The target is a DUF4276 family protein from Cytophagales.

Target sequence: MVKLGIICEGESEVIIFKSESFISFLNEIGIELIDVQATDAKNQFYGERINSHRQILIDKGATHILALIDLDKEECITITKQKISPFENQKIVVAVKEFENWYLADTNALSAFLSKPVEEIPLPEEFDEPIDEMIKLNVITFAKSKPILARKMLRSGFSIQNAANHPNCPSAKYFLTKLKQYASANLVE

Starting minibinder sequence: QSVEEAATPAERARLAKLRRQLRALEMVDPEGPPEIVEAAAKKAEEILKQIMKLVKKIEKRLKAQQ

Modelled complex:
């Protein structure tokens, strides 16, 4: 079983990755989640700063690392990935434009969250401010607390697998592809 | 002020299209067939050049307005 550590930007990602449903999915494909490290700032991924997060995960028994970083305002995924130093058994995923865009890609969870039918959003990755888009869809204003939103989206049935099934959310699909590459590489005896 | 805020609607639409094309090419599996990987990388470089040319045009216009 692959022993995975995840490095991400914030508490929203921690809440989603440590959820029972996501851990169960990981176990189903042969991955044990060791821990999740939130950097709380994007620049903590760069240079030597990421090493403390990697070391915490390795000390807990992680053998494979997945770094999830937001695209934000960067021009492309490749340049964003190049800012993260190479590391053995590391894969890098860039959420487009940030992790919360993936909420817009799970139409069923979004409908449940808003307590009303929502049409599939054609291009969920094109919103600079995905939480503002969710507020526009809801007649009842909610606080812009990302951790509270993450918990509510989980209760509404949000999953990265559902987001990855959206026809136009390739960053979520890429995330699952990289997890499955870890799982398949480890099946060889 | 961001490039996105300074861009005209036509420039924003073109940037969005170019960025989507670039992202699709960046999702090509780097461990896949080498000819497909190399073709995707070459096309991605061409599209990135077009993005940067348009971004620099918008930045130049923005500086001229300051």
């Amino acid at each position: 079983m692959v022993k995975l550590g995840i490095i991400c930007e914030g508490e929203s990602e921690v809440i989603i990755f440590k959820s029972e449903s996501f851990i169960s999915f990981l176990n189903e494909i042969g991955i044990e989640l060791i821990d999740v490290q939130a950097t709380d700032a994007k620049n903590q991924f760069y240079g030597e700063r990421i090493n403390s997060h990697r070391q915490i995960l390795i000390d807990k028994g992680a053998t494979h690392i997945l770094a999830l970083i937001d695209l934000d305002k960067e021009e492309c995924i490749t340049i964003t990935k190049q800012k993260i130093s190479p590391f053995e058994n590391q894969k890098i995923v860039v959420a487009v434009k940030e992790f919360e865009n993936w909420y817009l890609a799970d139409t069923n969870a979004l409908s449940a969250f808003l307590s009303k039918p929502v049409e599939e959003i054609p291009l969920p990755e094109e919103f600079d401010e995905p939480i503002d888009e969710m507020i526009k869809l809801n007649v009842i204003t909610f606080a812009k607390s990302k951790p509270i939103l993450a918990r509510k989206m989980l209760r509404s049935g949000f999953s990265i697998q559902n987001a990855a099934n959206h026809p136009n959310c390739p960053s979520a699909k890429y995330f699952l592809t990289k997890l499955k590459q870890y799982a398949s590489a480890n099946l060889v005896e | 002020q961001s490039v996105e805020e300074a861009a005209t609607p036509a420039e924003r639409a073109r940037l969005a299209k170019l960025r989507r094309q670039l992202r699709a090419l960046e999702m090509v599996d780097p461990e896949g067939p080498p000819e497909i990987v190399e073709a995707a990388a070459k096309k991605a470089e061409e599209i990135l050049k077009q993005i940067m040319k348009l971004v620099k045009k918008i930045e130049k216009r923005l500086k001229a307005q300051q």

None of these binders has been made or assayed, and every structure and binding effect here is a computed prediction.

Would you expect mutating Glu26 to Asn and Ile51 to Met to help this binder engage the target?

Prediction: No, it should hinder engagement. The binder loses a negative charge in its first helix and trades a branched hydrophobic side chain for a flexible one in its second. Neither version has a reliable placement on the target, so contacts cannot explain the decline. The starting design remains the parent sequence, on which the next round builds.

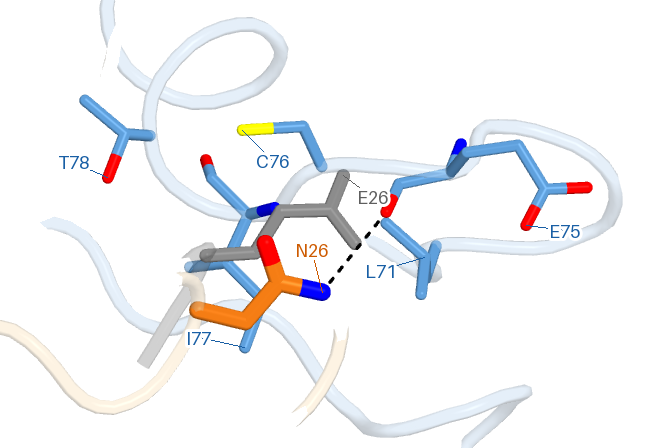
Glu26 to Asn near target Glu75, Cys76 and Ile77, with the old binder laid onto the new pose, the old side chain gray, the new one orange and target residues blue. The close-ups each come from a single predicted structure, whose polar contacts are dashed; the description keeps to bonds found in a majority of the models.

How does mutating the binder's Glu26 to Ala and Glu31 to Arg change affinity for the target?

Prediction: Probably lowers it. One acid in the first helix shrinks to a methyl group, and another, in the loop between the helices, turns positive. The binder's position is still uncertain, and both mutations are set aside.

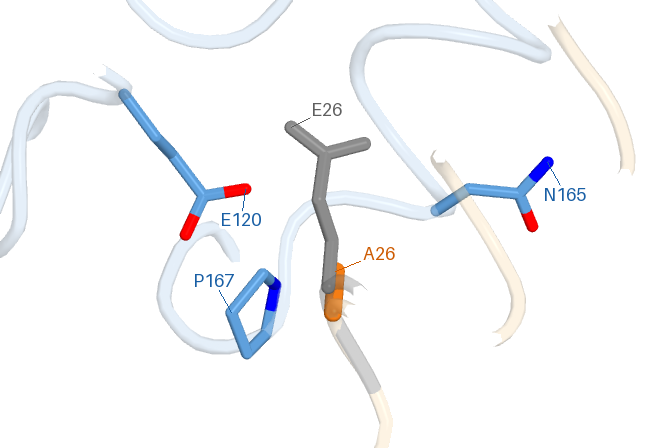
Glu26 to Ala near target Glu120, Asn165 and Pro167, with the old binder laid onto the new pose.

Is binding to the target diminished in the variant with Leu22 to Arg and Met27 to Gln?

Prediction: Yes, it is expected to diminish. Two hydrophobic side chains in the binder's first helix become polar. That may remove surface useful for packing, but without a trustworthy model of the complex this is a guess. The parent sequence stands.

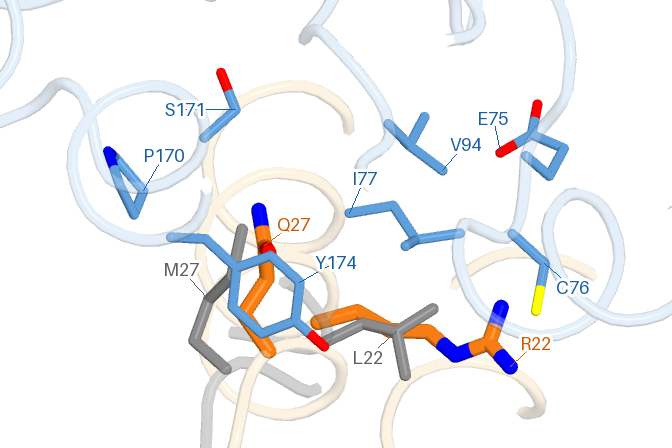
Met27 to Gln and Leu22 to Arg near target Cys76, Ile77 and Tyr174.

Would you keep the binder's Glu26 to Arg variant or drop it?

Prediction: Drop it; modelled binding suffers. Reversing this charge, with nothing else altered, yields no settled placement and so no contact to blame.

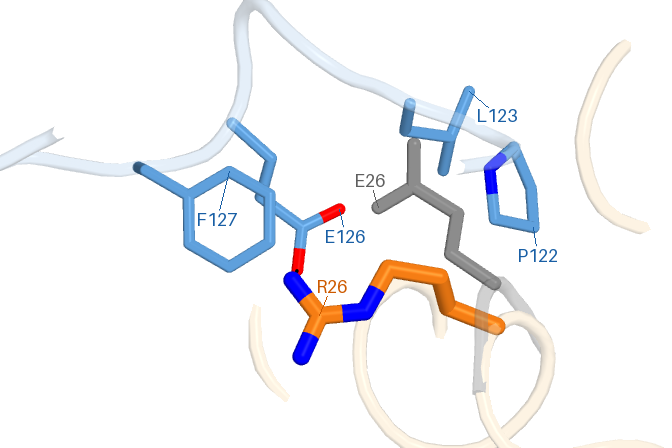
Glu26 to Arg near target Leu123, Glu126 and Phe127, with the old binder laid onto the new pose.

Does the binder's Glu26 to Gln variant gain or lose affinity for the target?

Prediction: It is expected to lose affinity, and is discarded. Glutamine keeps nearly the shape of glutamate without the charge. Every replacement here has fared worse, which hints that the acid matters, though the binding arrangement remains unresolved.

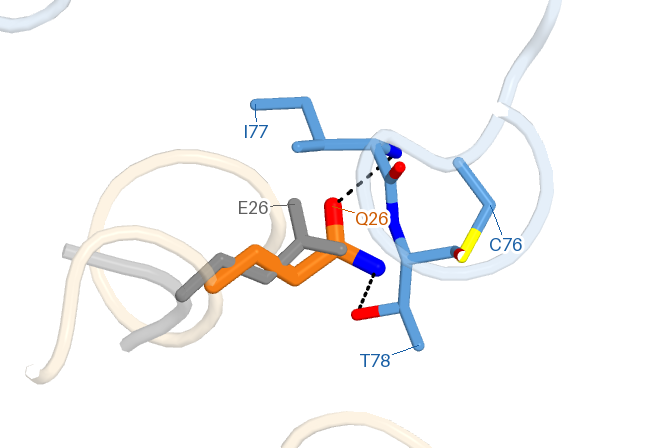
Glu26 to Gln near target Cys76, Ile77 and Thr78.

Does mutating the binder's Pro30 to Glu bring about stronger binding than that of the parent sequence?

Prediction: Yes, much stronger binding is expected, and the binder now takes up a well-defined position. Glu30, in the loop, forms a hydrogen bond to target Tyr174 and a salt bridge with target Lys178, which lie one helical turn apart. Proline's side chain can do neither, so the carboxylate plausibly acts as an anchor. This variant becomes the parent sequence.

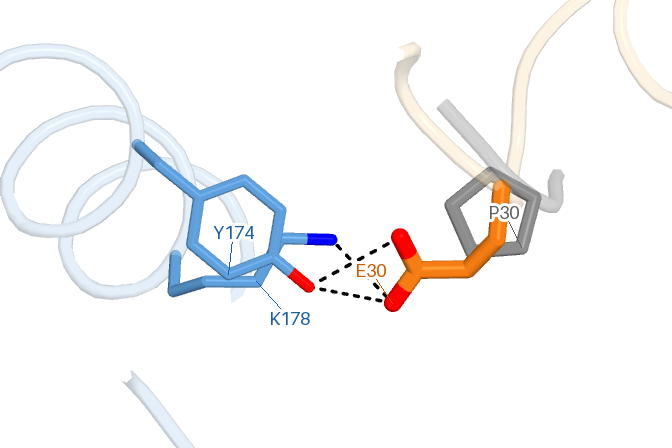
Pro30 to Glu near target Tyr174 and Lys178.

Would you expect Glu30 to Val to help the binder engage the target?

Prediction: No, it should hinder engagement. Valine gives up the bonds to target Tyr174 and Lys178 and finds no lasting partner. Binder Leu22 now packs against target Cys76, and binder Arg23 pairs with target Glu126, but these gains apparently fall short. Glu30 stays.

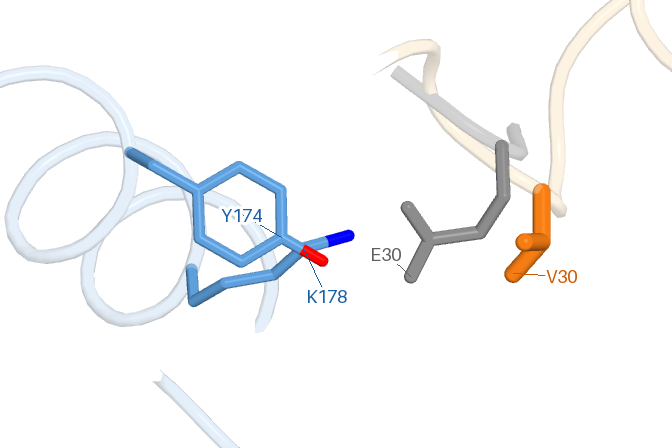
Glu30 to Val near target Tyr174 and Lys178.

How does mutating the binder's Glu30 to Trp change affinity?

Prediction: Probably lowers it sharply. The acid that engaged target Tyr174 and Lys178 is gone, and the binder no longer has a dependable placement. Since valine costs less, the large ring may add a problem of fit to the loss of charge. The mutation is rejected.

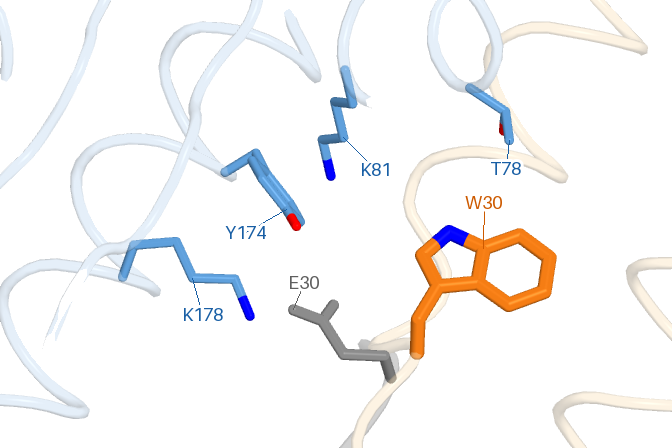
Glu30 to Trp near target Thr78, Lys81, Tyr174 and Lys178.

Is binding diminished in the variant with Asp29 to Lys and Leu48 to Ile?

Prediction: Yes, greatly diminished in the model. In the parent sequence, loop residue Asp29 makes a salt bridge with target Lys178 and a hydrogen bond to target Gln181, while Leu48 in the second helix rests against target Cys76. The variant has no clear position. A lysine could repel target Lys178, but either mutation might be responsible, and neither is kept.

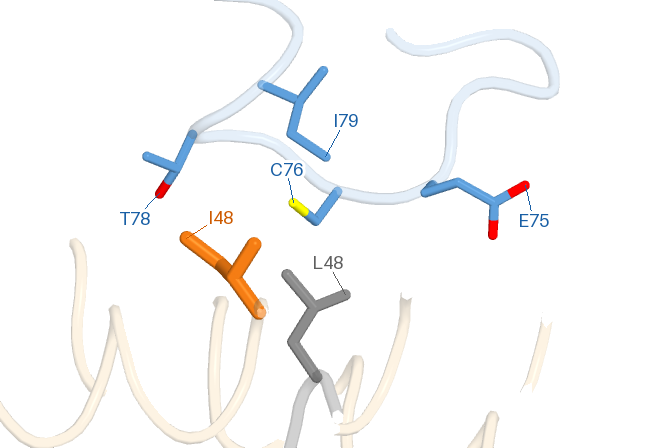
Leu48 to Ile near target Glu75, Cys76, Thr78 and Ile79.

Would you keep the binder's Asp29 to Thr variant or drop it?

Prediction: Drop it; computed binding suffers badly. Threonine can form hydrogen bonds, but it cannot replace the salt bridge to target Lys178, and the placement again becomes uncertain. Even a neutral substitute is costly on its own, suggesting that this position needs its negative charge.

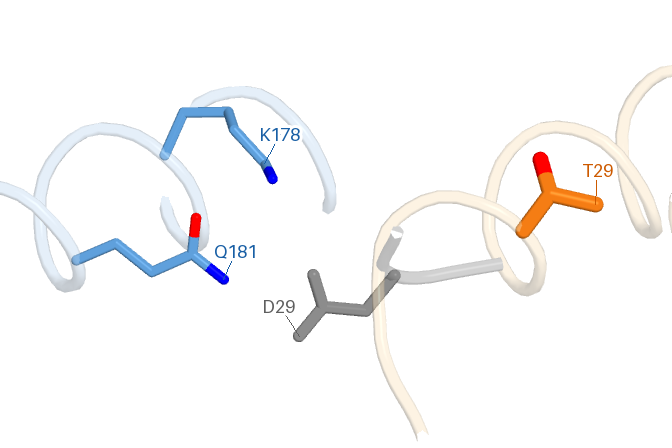
Asp29 to Thr near target Lys178 and Gln181, with the variant laid onto the earlier design's pose.

Does the binder's Glu30 to Ala variant gain or lose affinity?

Prediction: It is expected to lose affinity. Like valine, alanine forfeits the bonds to target Tyr174 and Lys178, while binder Leu22 picks up target Cys76 and binder Arg23 picks up target Glu126. So small a residue is unlikely to crowd anything, which points to the missing carboxylate as the cause. Glu30 is retained.

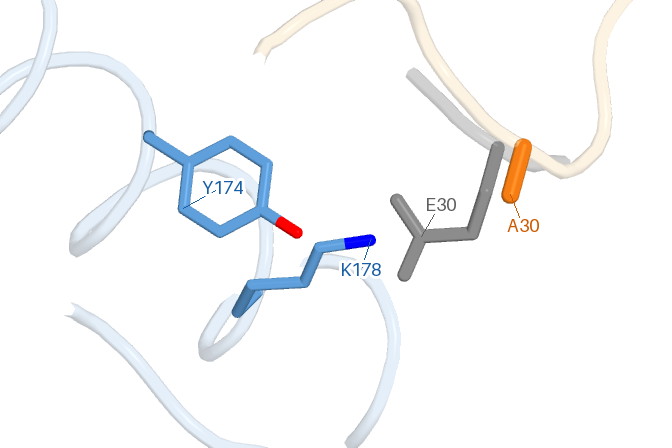
Glu30 to Ala near target Tyr174 and Lys178.

Does mutating the binder's Arg19 to Trp and Glu31 to Gln bring about stronger binding than the parent sequence offers?

Prediction: No, binding should weaken a great deal. Arg19, in the first helix, had a salt bridge with target Glu75, whereas tryptophan only lies against that residue. Loop residue Glu31 had one with target Lys91, whereas glutamine just grazes Lys91 and Gln181. Binder Glu26 also loses its packing on target Cys76. The broken charge pairs are a likely cause, though their shares cannot be separated. Both mutations are dropped.

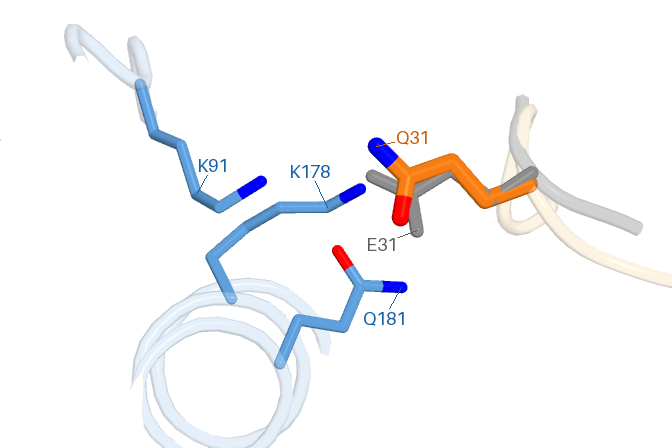
Glu31 to Gln near target Lys91, Lys178 and Gln181.

Would you expect Ala16 to Arg to help the binder engage the target?

Prediction: No, modelled engagement seems about the same. Alanine, in the first helix, scarcely reaches target Glu126, while arginine packs against it and forms a salt bridge. Binder Arg23 also gains a hydrogen bond to the backbone of target Glu75 and moves clear of target Lys97. The contacts look better than the outcome, perhaps because an exposed charge pair competes with water. Ala16 stays.

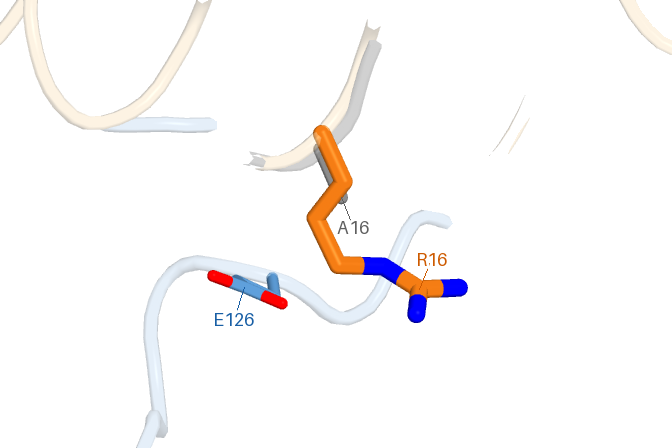
Ala16 to Arg near target Glu126.

How does mutating the binder's Met27 to Leu change affinity?

Prediction: Probably raises it. From the first helix, both side chains pack against target Ile77, Pro170, Ser171 and Tyr174, so the partners alone do not explain the gain. Leucine is less flexible and may fit this largely hydrophobic patch more snugly, with less freedom to lose on binding. Leu27 joins the parent sequence.

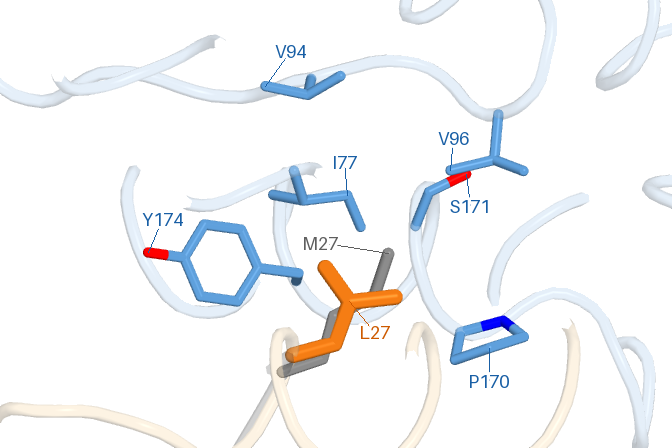
Met27 to Leu near target Ile77, Pro170, Ser171 and Tyr174.

Is binding diminished in the variant with Leu22 to Phe and Arg23 to Val?

Prediction: No; it is expected to be enhanced. Binder Leu22 only brushed target Glu75 and Cys76, whereas phenylalanine packs against Cys76. Valine keeps arginine's packing on target Ile77 and Val96, giving up a salt bridge with target Glu126 but also removing a positive charge from beside target Lys97.

Elsewhere, binder Arg19 settles against target Glu75 and binder Asp29 against target Thr177, though binder Glu4 nears the like-charged Glu75. Fuller packing and less repulsion from Lys97 could both contribute. The two mutations are carried forward together.

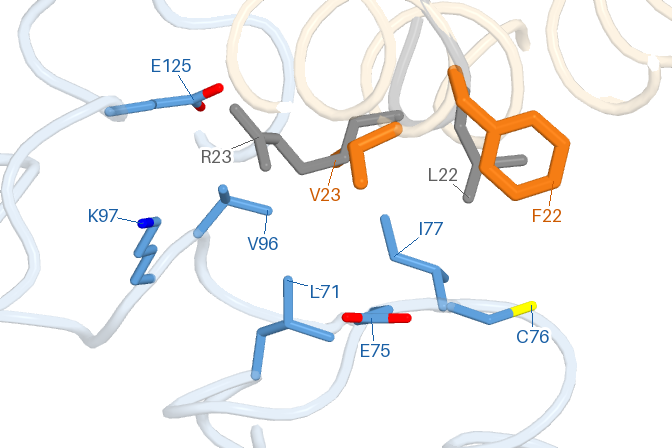
Arg23 to Val and Leu22 to Phe near target Cys76, Ile77, Val96 and Lys97.

Would you keep or drop the variant with Val23 to Trp and Val55 to Arg?

Prediction: Keep it; modelled binding improves. Binder Trp23 retains valine's contacts with target Ile77 and Val96, extends to Leu71 and Lys97, and forms a hydrogen bond to the backbone of Glu75. A broad ring bearing a hydrogen-bond donor seems well suited to this site. In the binder's second helix, Val55 had no consistent partner, but Arg55 makes a salt bridge with target Glu75, and nearby Met52 now packs against that residue too. The credit belongs to the pair, and both enter the parent sequence.

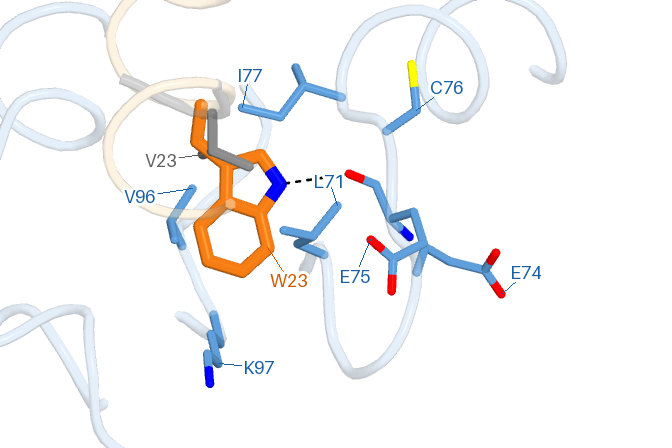
Val23 to Trp near target Leu71, Glu75, Ile77, Val96 and Lys97.

Does the variant with Leu25 to Lys and Lys53 to Ala gain or lose affinity?

Prediction: Neither; computed affinity is essentially unchanged. These positions, one in each binder helix, make no sustained contact with the target before or after, which probably explains why they tolerate a change of charge. The parent sequence stays as it is.

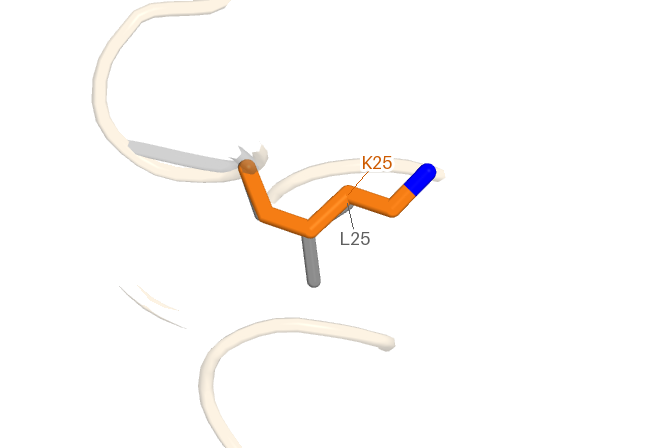
Leu25 to Lys, with no target residue close enough to draw.

Does mutating the binder's Gly32 to Ala and Ala41 to Lys bring about stronger binding than that of the parent sequence?

Prediction: No; binding should roughly match it. Neither the loop position nor the one in the second helix holds a contact with the target in either version, so the added methyl group and charge seem to have little to act on. Neither is adopted.

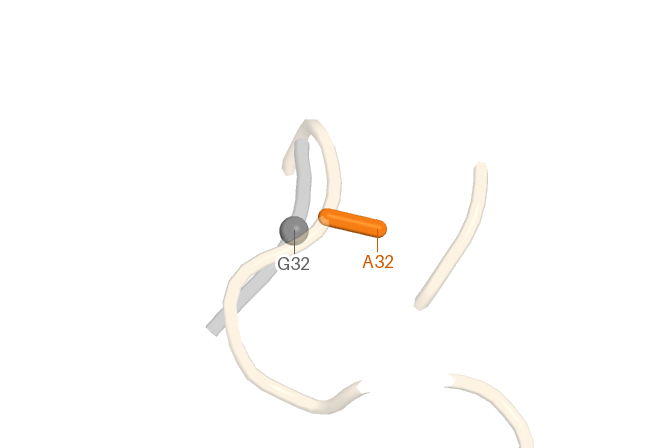
Gly32 to Ala, with no target residue close enough to draw.

The best design overall carries Leu22 to Phe, Arg23 to Trp, Met27 to Leu, Pro30 to Glu and Val55 to Arg. It is predicted to bind far better than the start, with a confidently modelled interface.

Final sequence: QSVEEAATPAERARLAKLRRQFWALELVDEEGPPEIVEAAAKKAEEILKQIMKLRKKIEKRLKAQQ

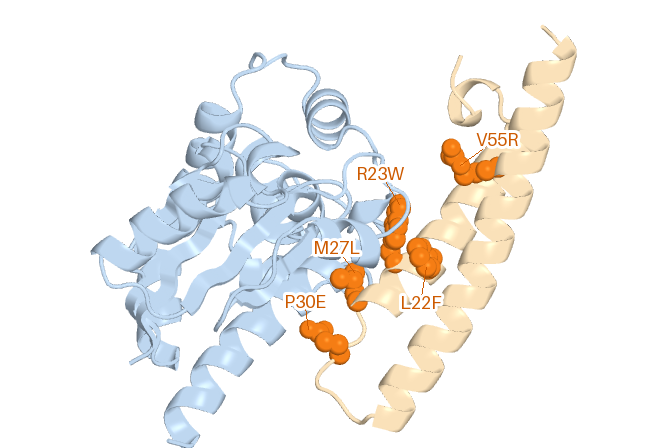
The final complex, with the target pale blue, the binder pale orange and side chains that differ from the start as orange spheres.

What does this target want from a binder?

The predictions favor an acidic loop. Binder Asp29 and Glu30 share target Lys178 and also reach Gln181 and Tyr174, respectively, and each is costly to replace. Binder Glu31 pairs with target Lys91, though it was only changed alongside other mutations.

In the first helix, they favor hydrophobic packing: leucine at 27 against target Ile77, Pro170, Ser171 and Tyr174, and, on the evidence of paired mutations, phenylalanine at 22 against target Cys76 and tryptophan at 23 against target Leu71, Ile77, Val96 and Lys97. Binder Glu26 is worth preserving, as in the final model it packs on target Cys76 and Ile77 and forms hydrogen bonds to the Ile77 and Thr78 backbone and the Thr78 side chain. Arginines meet the target's acids, with binder Arg19 and Arg55 at Glu75 and binder Arg20 at Glu126.

The predictions argue against removing the loop's negative charges, especially by putting a bulky ring at 30, and more tentatively against making 22 and 27 polar together. An added salt bridge from position 16 offers no clear predicted gain, and neither do the mutations tried at 25, 32, 41 and 53, outside the interface.